Interviewer: The target is a DUF3000 domain-containing protein from Corynebacterium: MEVSADLSVLLVTQEWAKSLEALPEELRARGFEPLSIFTLQVAEETSESSPLAQEYRFKSGQWPQGIPVWRLIVNGETTQPLATVASSVADCLPPAASWVGSAEIGFTEMGLGAPAVWRADSGL

The starting antibody Fv, numbered sequentially along each chain, is: VH: EVQLVQSGAEVKKPGESLKISCKGSGYTFTDYIIGWVRQMPGKGLEWMGLIDPGNSATEYSPSFQGQVTISADKSITTAYLQWSSLKASDTAMYYCARFKARSRDRTFSWGQGTLVTVSS VL: DIVMTQTPLSSPVTLGQPASISCRSSQSGPQVFFIGPVSWLQQRPGQPPRLLIYEASKRASGVPDRFSGSGAGTDFTLKISRVEAEDVGVYYCMQVALYPYTFGGGTKVEIK

Here is the predicted structure of the unmutated complex.
Amino acid sequence: MEVSADLSVLLVTQEWAKSLEALPEELRARGFEPLSIFTLQVAEETSESSPLAQEYRFKSGQWPQGIPVWRLIVNGETTQPLATVASSVADCLPPAASWVGSAEIGFTEMGLGAPAVWRADSGL
Amino acid sequence: EVQLVQSGAEVKKPGESLKISCKGSGYTFTDYIIGWVRQMPGKGLEWMGLIDPGNSATEYSPSFQGQVTISADKSITTAYLQWSSLKASDTAMYYCARFKARSRDRTFSWGQGTLVTVSS
Amino acid sequence: DIVMTQTPLSSPVTLGQPASISCRSSQSGPQVFFIGPVSWLQQRPGQPPRLLIYEASKRASGVPDRFSGSGAGTDFTLKISRVEAEDVGVYYCMQVALYPYTFGGGTKVEIK
Repeated sequence: MEVSADLSVLLVTQEWAKSLEALPEELRARGFEPLSIFTLQVAEETSESSPLAQEYRFKSGQWPQGIPVWRLIVNGETTQPLATVASSVADCLPPAASWVGSAEIGFTEMGLGAPAVWRADSGL
Repeated sequence: EVQLVQSGAEVKKPGESLKISCKGSGYTFTDYIIGWVRQMPGKGLEWMGLIDPGNSATEYSPSFQGQVTISADKSITTAYLQWSSLKASDTAMYYCARFKARSRDRTFSWGQGTLVTVSS
Repeated sequence: DIVMTQTPLSSPVTLGQPASISCRSSQSGPQVFFIGPVSWLQQRPGQPPRLLIYEASKRASGVPDRFSGSGAGTDFTLKISRVEAEDVGVYYCMQVALYPYTFGGGTKVEIK
């Protein structure tokens, strides 16, 4: 099944860089064959009203300060149910990462008008 | 057999309009994207834009946005590339290509090309 | 836009010897990162482009097995194990993961 995962991730830059380096092999280890990965920094930090800040607060007991927001798009093939794809991709990230996102059948190609998942939340 | 047959060579003057065609056959026309590629004389390949004939949606490369119009007529399985006012810099070979977007399957089928010459 | 950088620009090769063509993807702007599938095209003199390799390593129908593709991430390679006279032409890599799609600058393969 060809799918894409589109995640917004709250993680410090050094850990993000490490995570990207390991991501293709981490995905393969979980039965996800990555065909393309796209990422960019979309914010220097997030607002307290965002789902990312709330997730961070729930996990750490503190609001995030100065932690960037990243968009991650992973296109690939998997036999996993679609409902588990986004969380399976997120499991390749460090436990410190807070994330929101979804998965769809087919690939997401940036520049063809596909919206960012985190941008669908007002204020991110 | 999948075929993309393009219209014949054109010799035009600056300021003239032009519409060139790409007729698809041997497949369900509305199931595939048609893209257009420019090759200026002695130069490489440049992606211009695409159309989904199923819903008439178009996307252009930024450098071609507003410079050309891409369209399709699914009743005759034909895609078009057109200029309202040609420039000498539009002199090039133009290819159409069939493929699927948003999918791993990137098996491109190419038309034979249409040479457009724009000179005074 | 993703820039695809091909090397070498020209590859004169003795008949029967191997040729190797490199393609590296680079991204414009900070923090933009890409790993994507690459296609390889052959354009013989006076002819339209022809698909050789898709998904980095899969040969298109009718492509001889002397053509092979490899690579992942940002670095991709097309190899011709034994160059034949009919292999003369220009070879392009093409990325099809991030719109707008972009091509490498081309590598001219010629018999010396």

How does it sit?

Designer: Every structure and effect here comes from a model's prediction of the interface, not from measurement. VH CDR3 meets the target's acidic E2, E77 and E109. VL CDR1 pairs backbone to backbone with the target strand at I37 and T39, while VL CDR3 covers target F38 and M110.

Interviewer: What does VH R106F + VL V32A + VL L98H do?

Designer: VH R106 forms a salt bridge with target E109, VL V32 and L98 touch target F38, and L98 also reaches M110. Predicted affinity falls. The variant has no reliable placement, and no single change can be blamed.

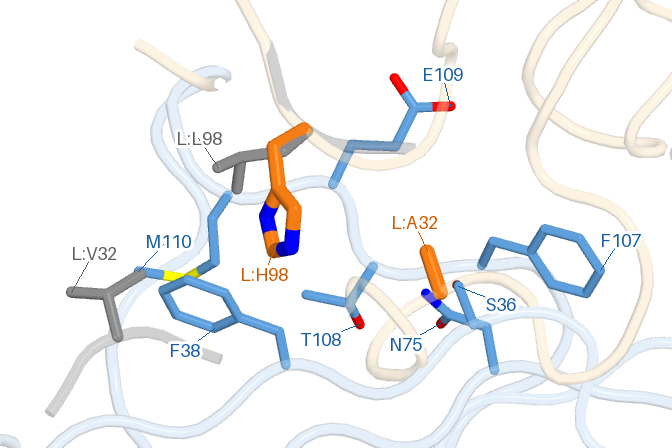
VL V32A+L98H overlaid on the earlier pose near F38 and M110, with old side chains gray, new ones orange and target residues blue. These views use one predicted model apiece and draw its polar contacts as dashes; the text goes by what most predictions agree on, which may be fewer bonds.

Interviewer: And VH S103V?

Designer: The serine hydrogen-bonds to target E2. With valine, the design is less likely to bind, by the model. Its pose is uncertain, but losing the hydroxyl may matter.

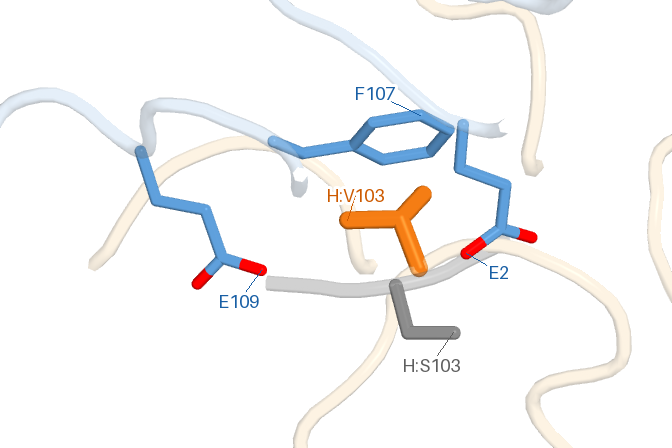
VH S103V on the earlier pose, near target E2, F107 and E109.

Interviewer: What about VH S103Y?

Designer: This replaces the same partner of target E2 and gives a poorer predicted binder, again without a dependable pose. The site may need a side chain both small and polar.

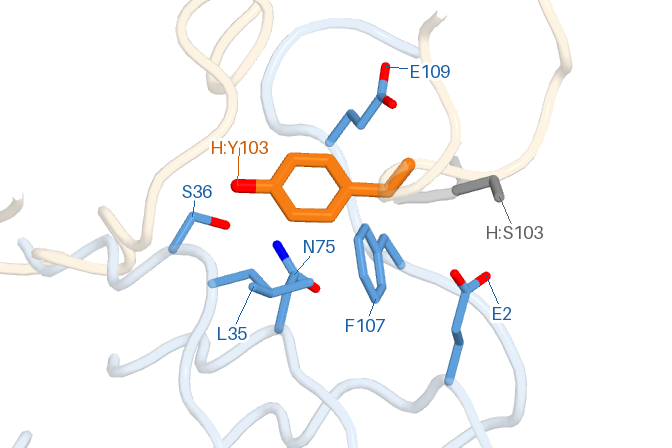
VH S103Y on the earlier pose, near target E2, N75 and F107.

Interviewer: What happens with VL F33V?

Designer: The phenylalanine rests against target T39 and bonds to its backbone. Predicted affinity rises sharply, making this the best design so far. Valine keeps those contacts and adds target L20, perhaps because a compact, beta-branched residue suits strand pairing.

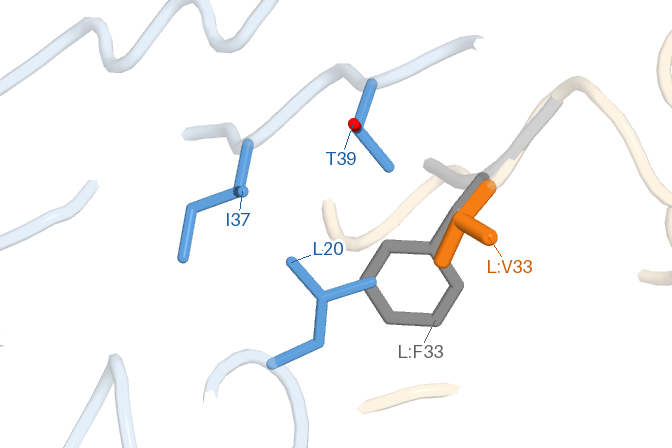
VL F33V beside target L20, I37 and T39.

Interviewer: On that design, how does VH R104H + VH R106Y + VL A97F fare?

Designer: The arginines form salt bridges with target E77 and E109, respectively, and the alanine grazes target S36 and F38. The result is a far poorer predicted binder that cannot be placed confidently. Losing two positive charges is a plausible cause, though this step doesn't isolate it.

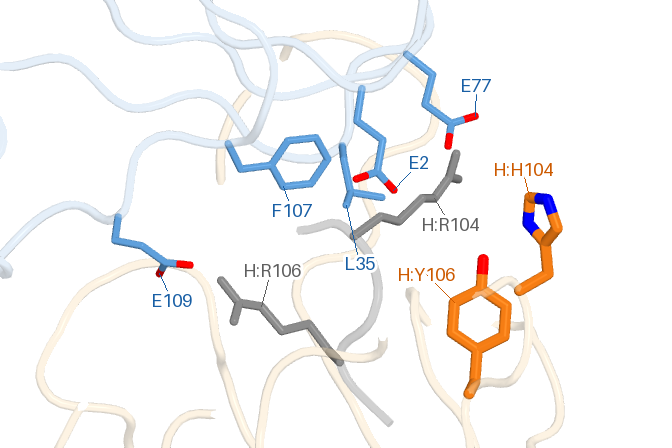
VH R104H+R106Y on the earlier pose, near target E2, E77 and E109.

Interviewer: And VL F34Y?

Designer: The phenylalanine only brushes target I37. Predicted affinity falls. Yet tyrosine touches target P24, L35 and I37, and hydrogen-bonds to R28 and the I37 backbone, so the contacts don't explain the result.

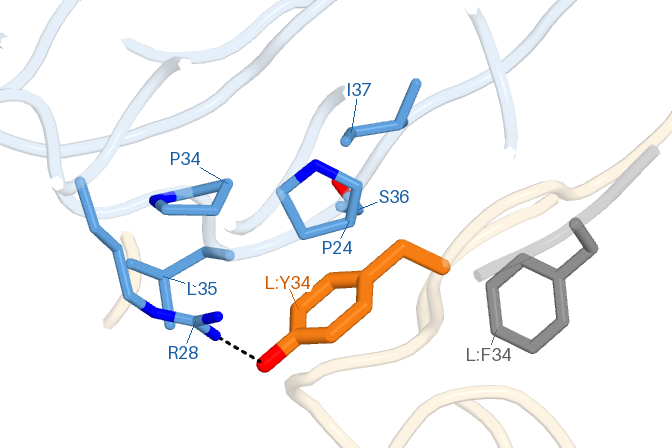
VL F34Y near target P24, R28 and I37, with the old binder overlaid on the new pose.

Interviewer: What about VL F34W?

Designer: From the same light contact with target I37, this is less likely to bind, by the model. Tryptophan reaches target P24, S36 and I37, but VL V33 stops packing against target T39. The larger ring may disturb its neighbour.

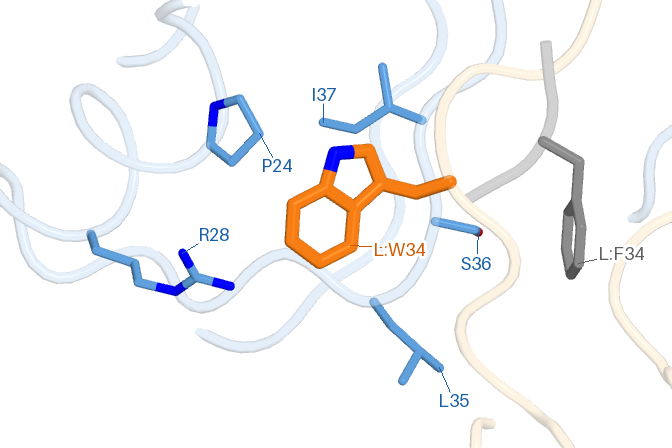
VL F34W near target P24, S36 and I37, with the old binder overlaid on the new pose.

Interviewer: What does VL P37Q do?

Designer: The proline lies against target L35. The variant is a better predicted binder and is carried forward. Glutamine keeps that contact, while VH R104 gains a salt bridge with target E33 and VL F34 reaches target P24. Removing proline may let the loop settle, although VL E55 now approaches the like-charged target E33.

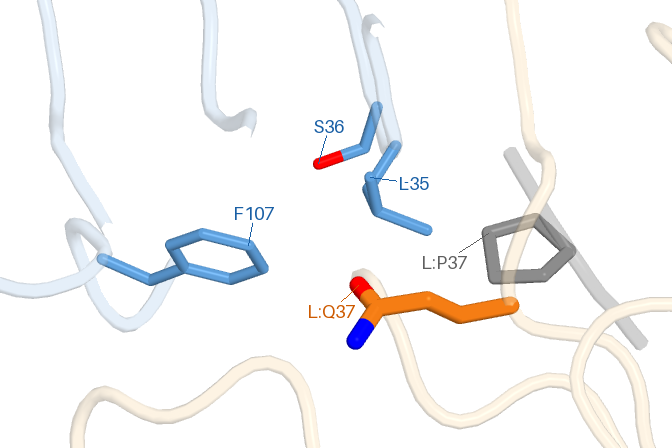
VL P37Q beside target L35, S36 and F107.

Interviewer: And VL Y99N?

Designer: The tyrosine pairs with the backbone of target M110 and touches G111 and L112. Predicted affinity is about the same, so tyrosine stays. Asparagine keeps the pairing and trades the L112 contact for another hydrogen bond to M110, which may even out.

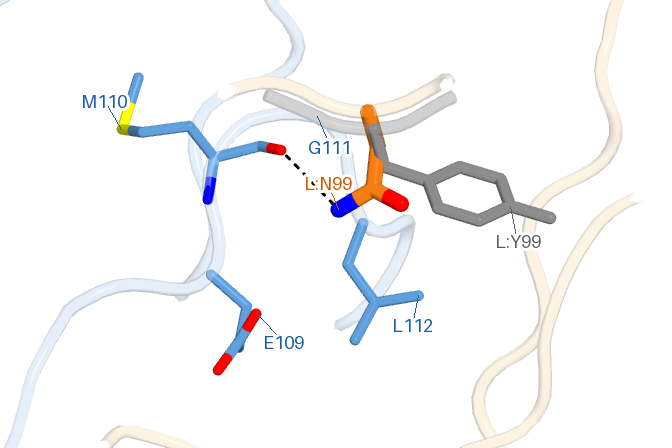
VL Y99N beside target M110, G111 and L112.

Interviewer: How about VL Q31D?

Designer: The glutamine shares a backbone hydrogen bond with target T39. Binding is about as likely, by the model, and the change is set aside. Aspartate makes the same bond, which needs no particular side chain.

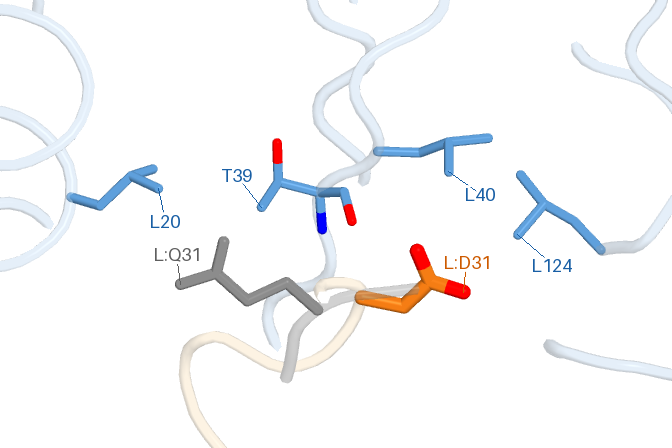
VL Q31D near target T39 and L40.

Interviewer: What comes of VL G36K?

Designer: The glycine pairs with the backbone of target L35. Predicted affinity rises, and this becomes the best design so far. Lysine preserves the pairing, leans on L35 and forms a salt bridge with target E33. Its charge probably suits a spot where target E33 and VL E55 lie close.

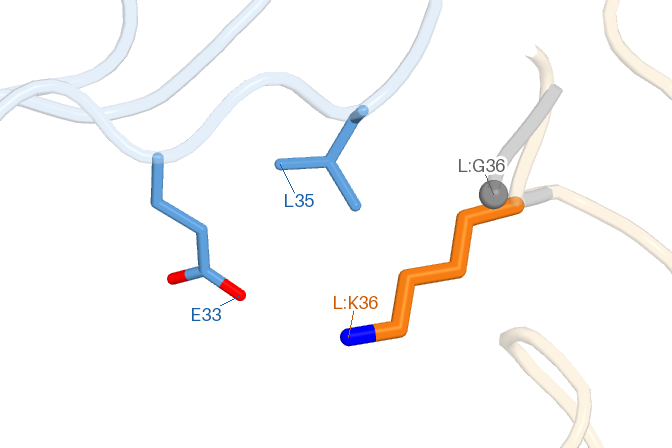
VL G36K beside target E33 and L35.

Interviewer: And VH R104K + VL A97I + VL L98S?

Designer: The arginine bridges to target E33 and E77, the alanine skims target S36, F38 and M110, and the leucine contacts the latter two. This step yields a poorer predicted binder. Isoleucine packs against S36 and F38, but lysine loses E33 and serine loses M110. Either loss could contribute.

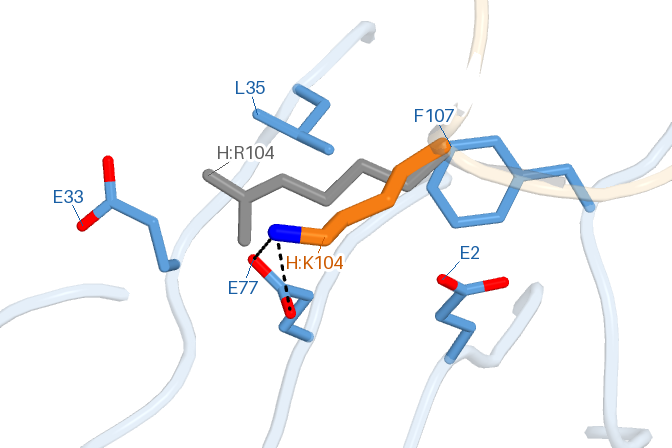
VH R104K among target E2, E33 and E77.

Interviewer: What about VH I33Y + VH R106K + VL F34Y?

Designer: The isoleucine has no lasting target contact, the arginine bridges to target E109, and the phenylalanine now lies against target P24, P34, L35 and I37. The combination is more likely to bind, by the model, and is kept. VH Y33 still lacks a steady partner and VH K106 retains the bridge. VL Y34 adds a hydrogen bond to target R28, and VL Y99 replaces VL Y101 in bonding to target E109. Credit is unclear, especially as VL F34Y alone lowers predicted affinity in an earlier background.

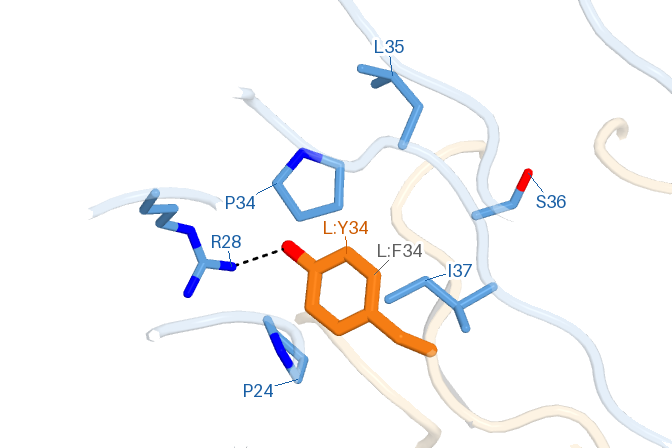
VL F34Y beside target P24, R28 and I37.

Interviewer: What does VL Q31L do?

Designer: The glutamine now touches target T39 as well as bonding to its backbone. Predicted affinity holds roughly level, so glutamine stays. Leucine packs against target F38 instead and keeps the backbone bond, apparently the part that matters.

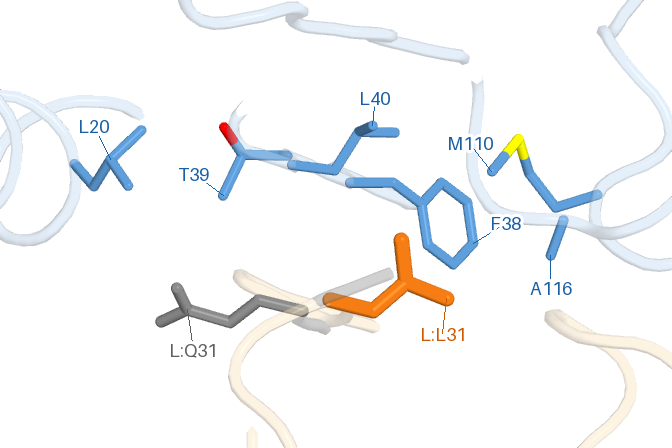
VL Q31L near target F38, T39 and L40.

Interviewer: And VH R102I?

Designer: The arginine forms a salt bridge with target E104 and hydrogen-bonds to the backbone of I105 and F107, while its own backbone bonds to F107 and E109. Predicted affinity falls steeply. Isoleucine merely rests against target F107 and W118. VH S103 also loses its bond to target E2, and VH R104 its bridge to target E33, suggesting that R102 anchors the loop.

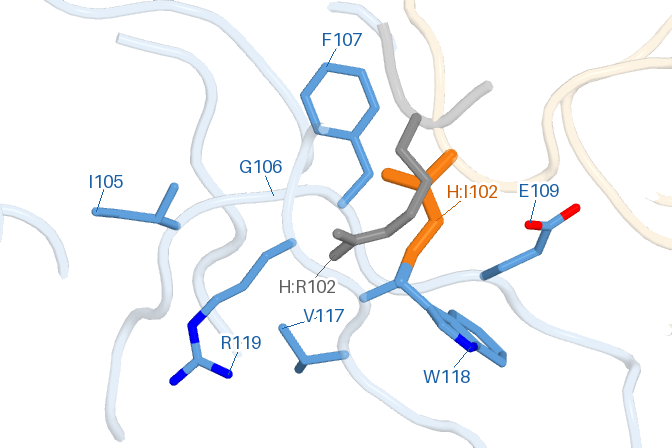
VH R102I near target I105, F107 and W118.

Interviewer: Which design is best overall?

Designer: The one carrying VH I33Y+R106K and VL F33V+F34Y+G36K+P37Q, a far better predicted binder than the start, with a confidently modelled interface: VH: EVQLVQSGAEVKKPGESLKISCKGSGYTFTDYYIGWVRQMPGKGLEWMGLIDPGNSATEYSPSFQGQVTISADKSITTAYLQWSSLKASDTAMYYCARFKARSRDKTFSWGQGTLVTVSS VL: DIVMTQTPLSSPVTLGQPASISCRSSQSGPQVVYIKQVSWLQQRPGQPPRLLIYEASKRASGVPDRFSGSGAGTDFTLKISRVEAEDVGVYYCMQVALYPYTFGGGTKVEIK

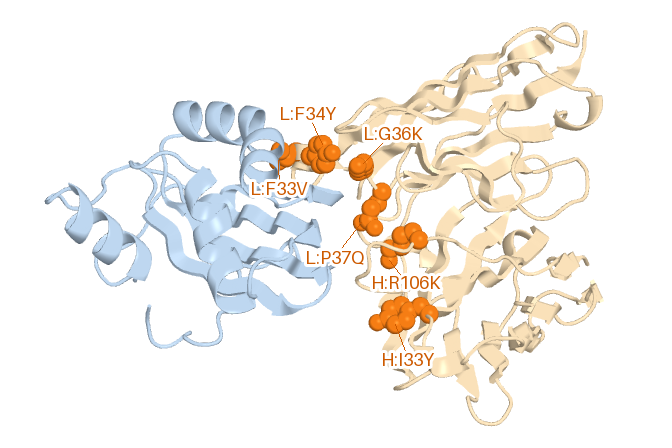
The final complex, with the target pale blue, the binder pale orange and side chains that differ from the start as orange spheres.

Interviewer: What does this target want from a binder?

Designer: The predictions favor positive charges facing its glutamates: arginine at VH 102 and 104, lysine or arginine at VH 106, and lysine at VL 36. A small, polar serine at VH 103 suits target E2.

They also favor VL CDR1 running along the target strand from L35 to T39, with compact valine at VL 33 and glutamine over proline at VL 37. Hydrophobic VL V32 and L98 cover target F38, though neither is changed alone. VL 31 and 99, which bond through their backbones, tolerate the alternatives tried.

The predictions argue against valine or tyrosine at VH 103, tryptophan at VL 34 and, above all, stripping positive charge from VH CDR3.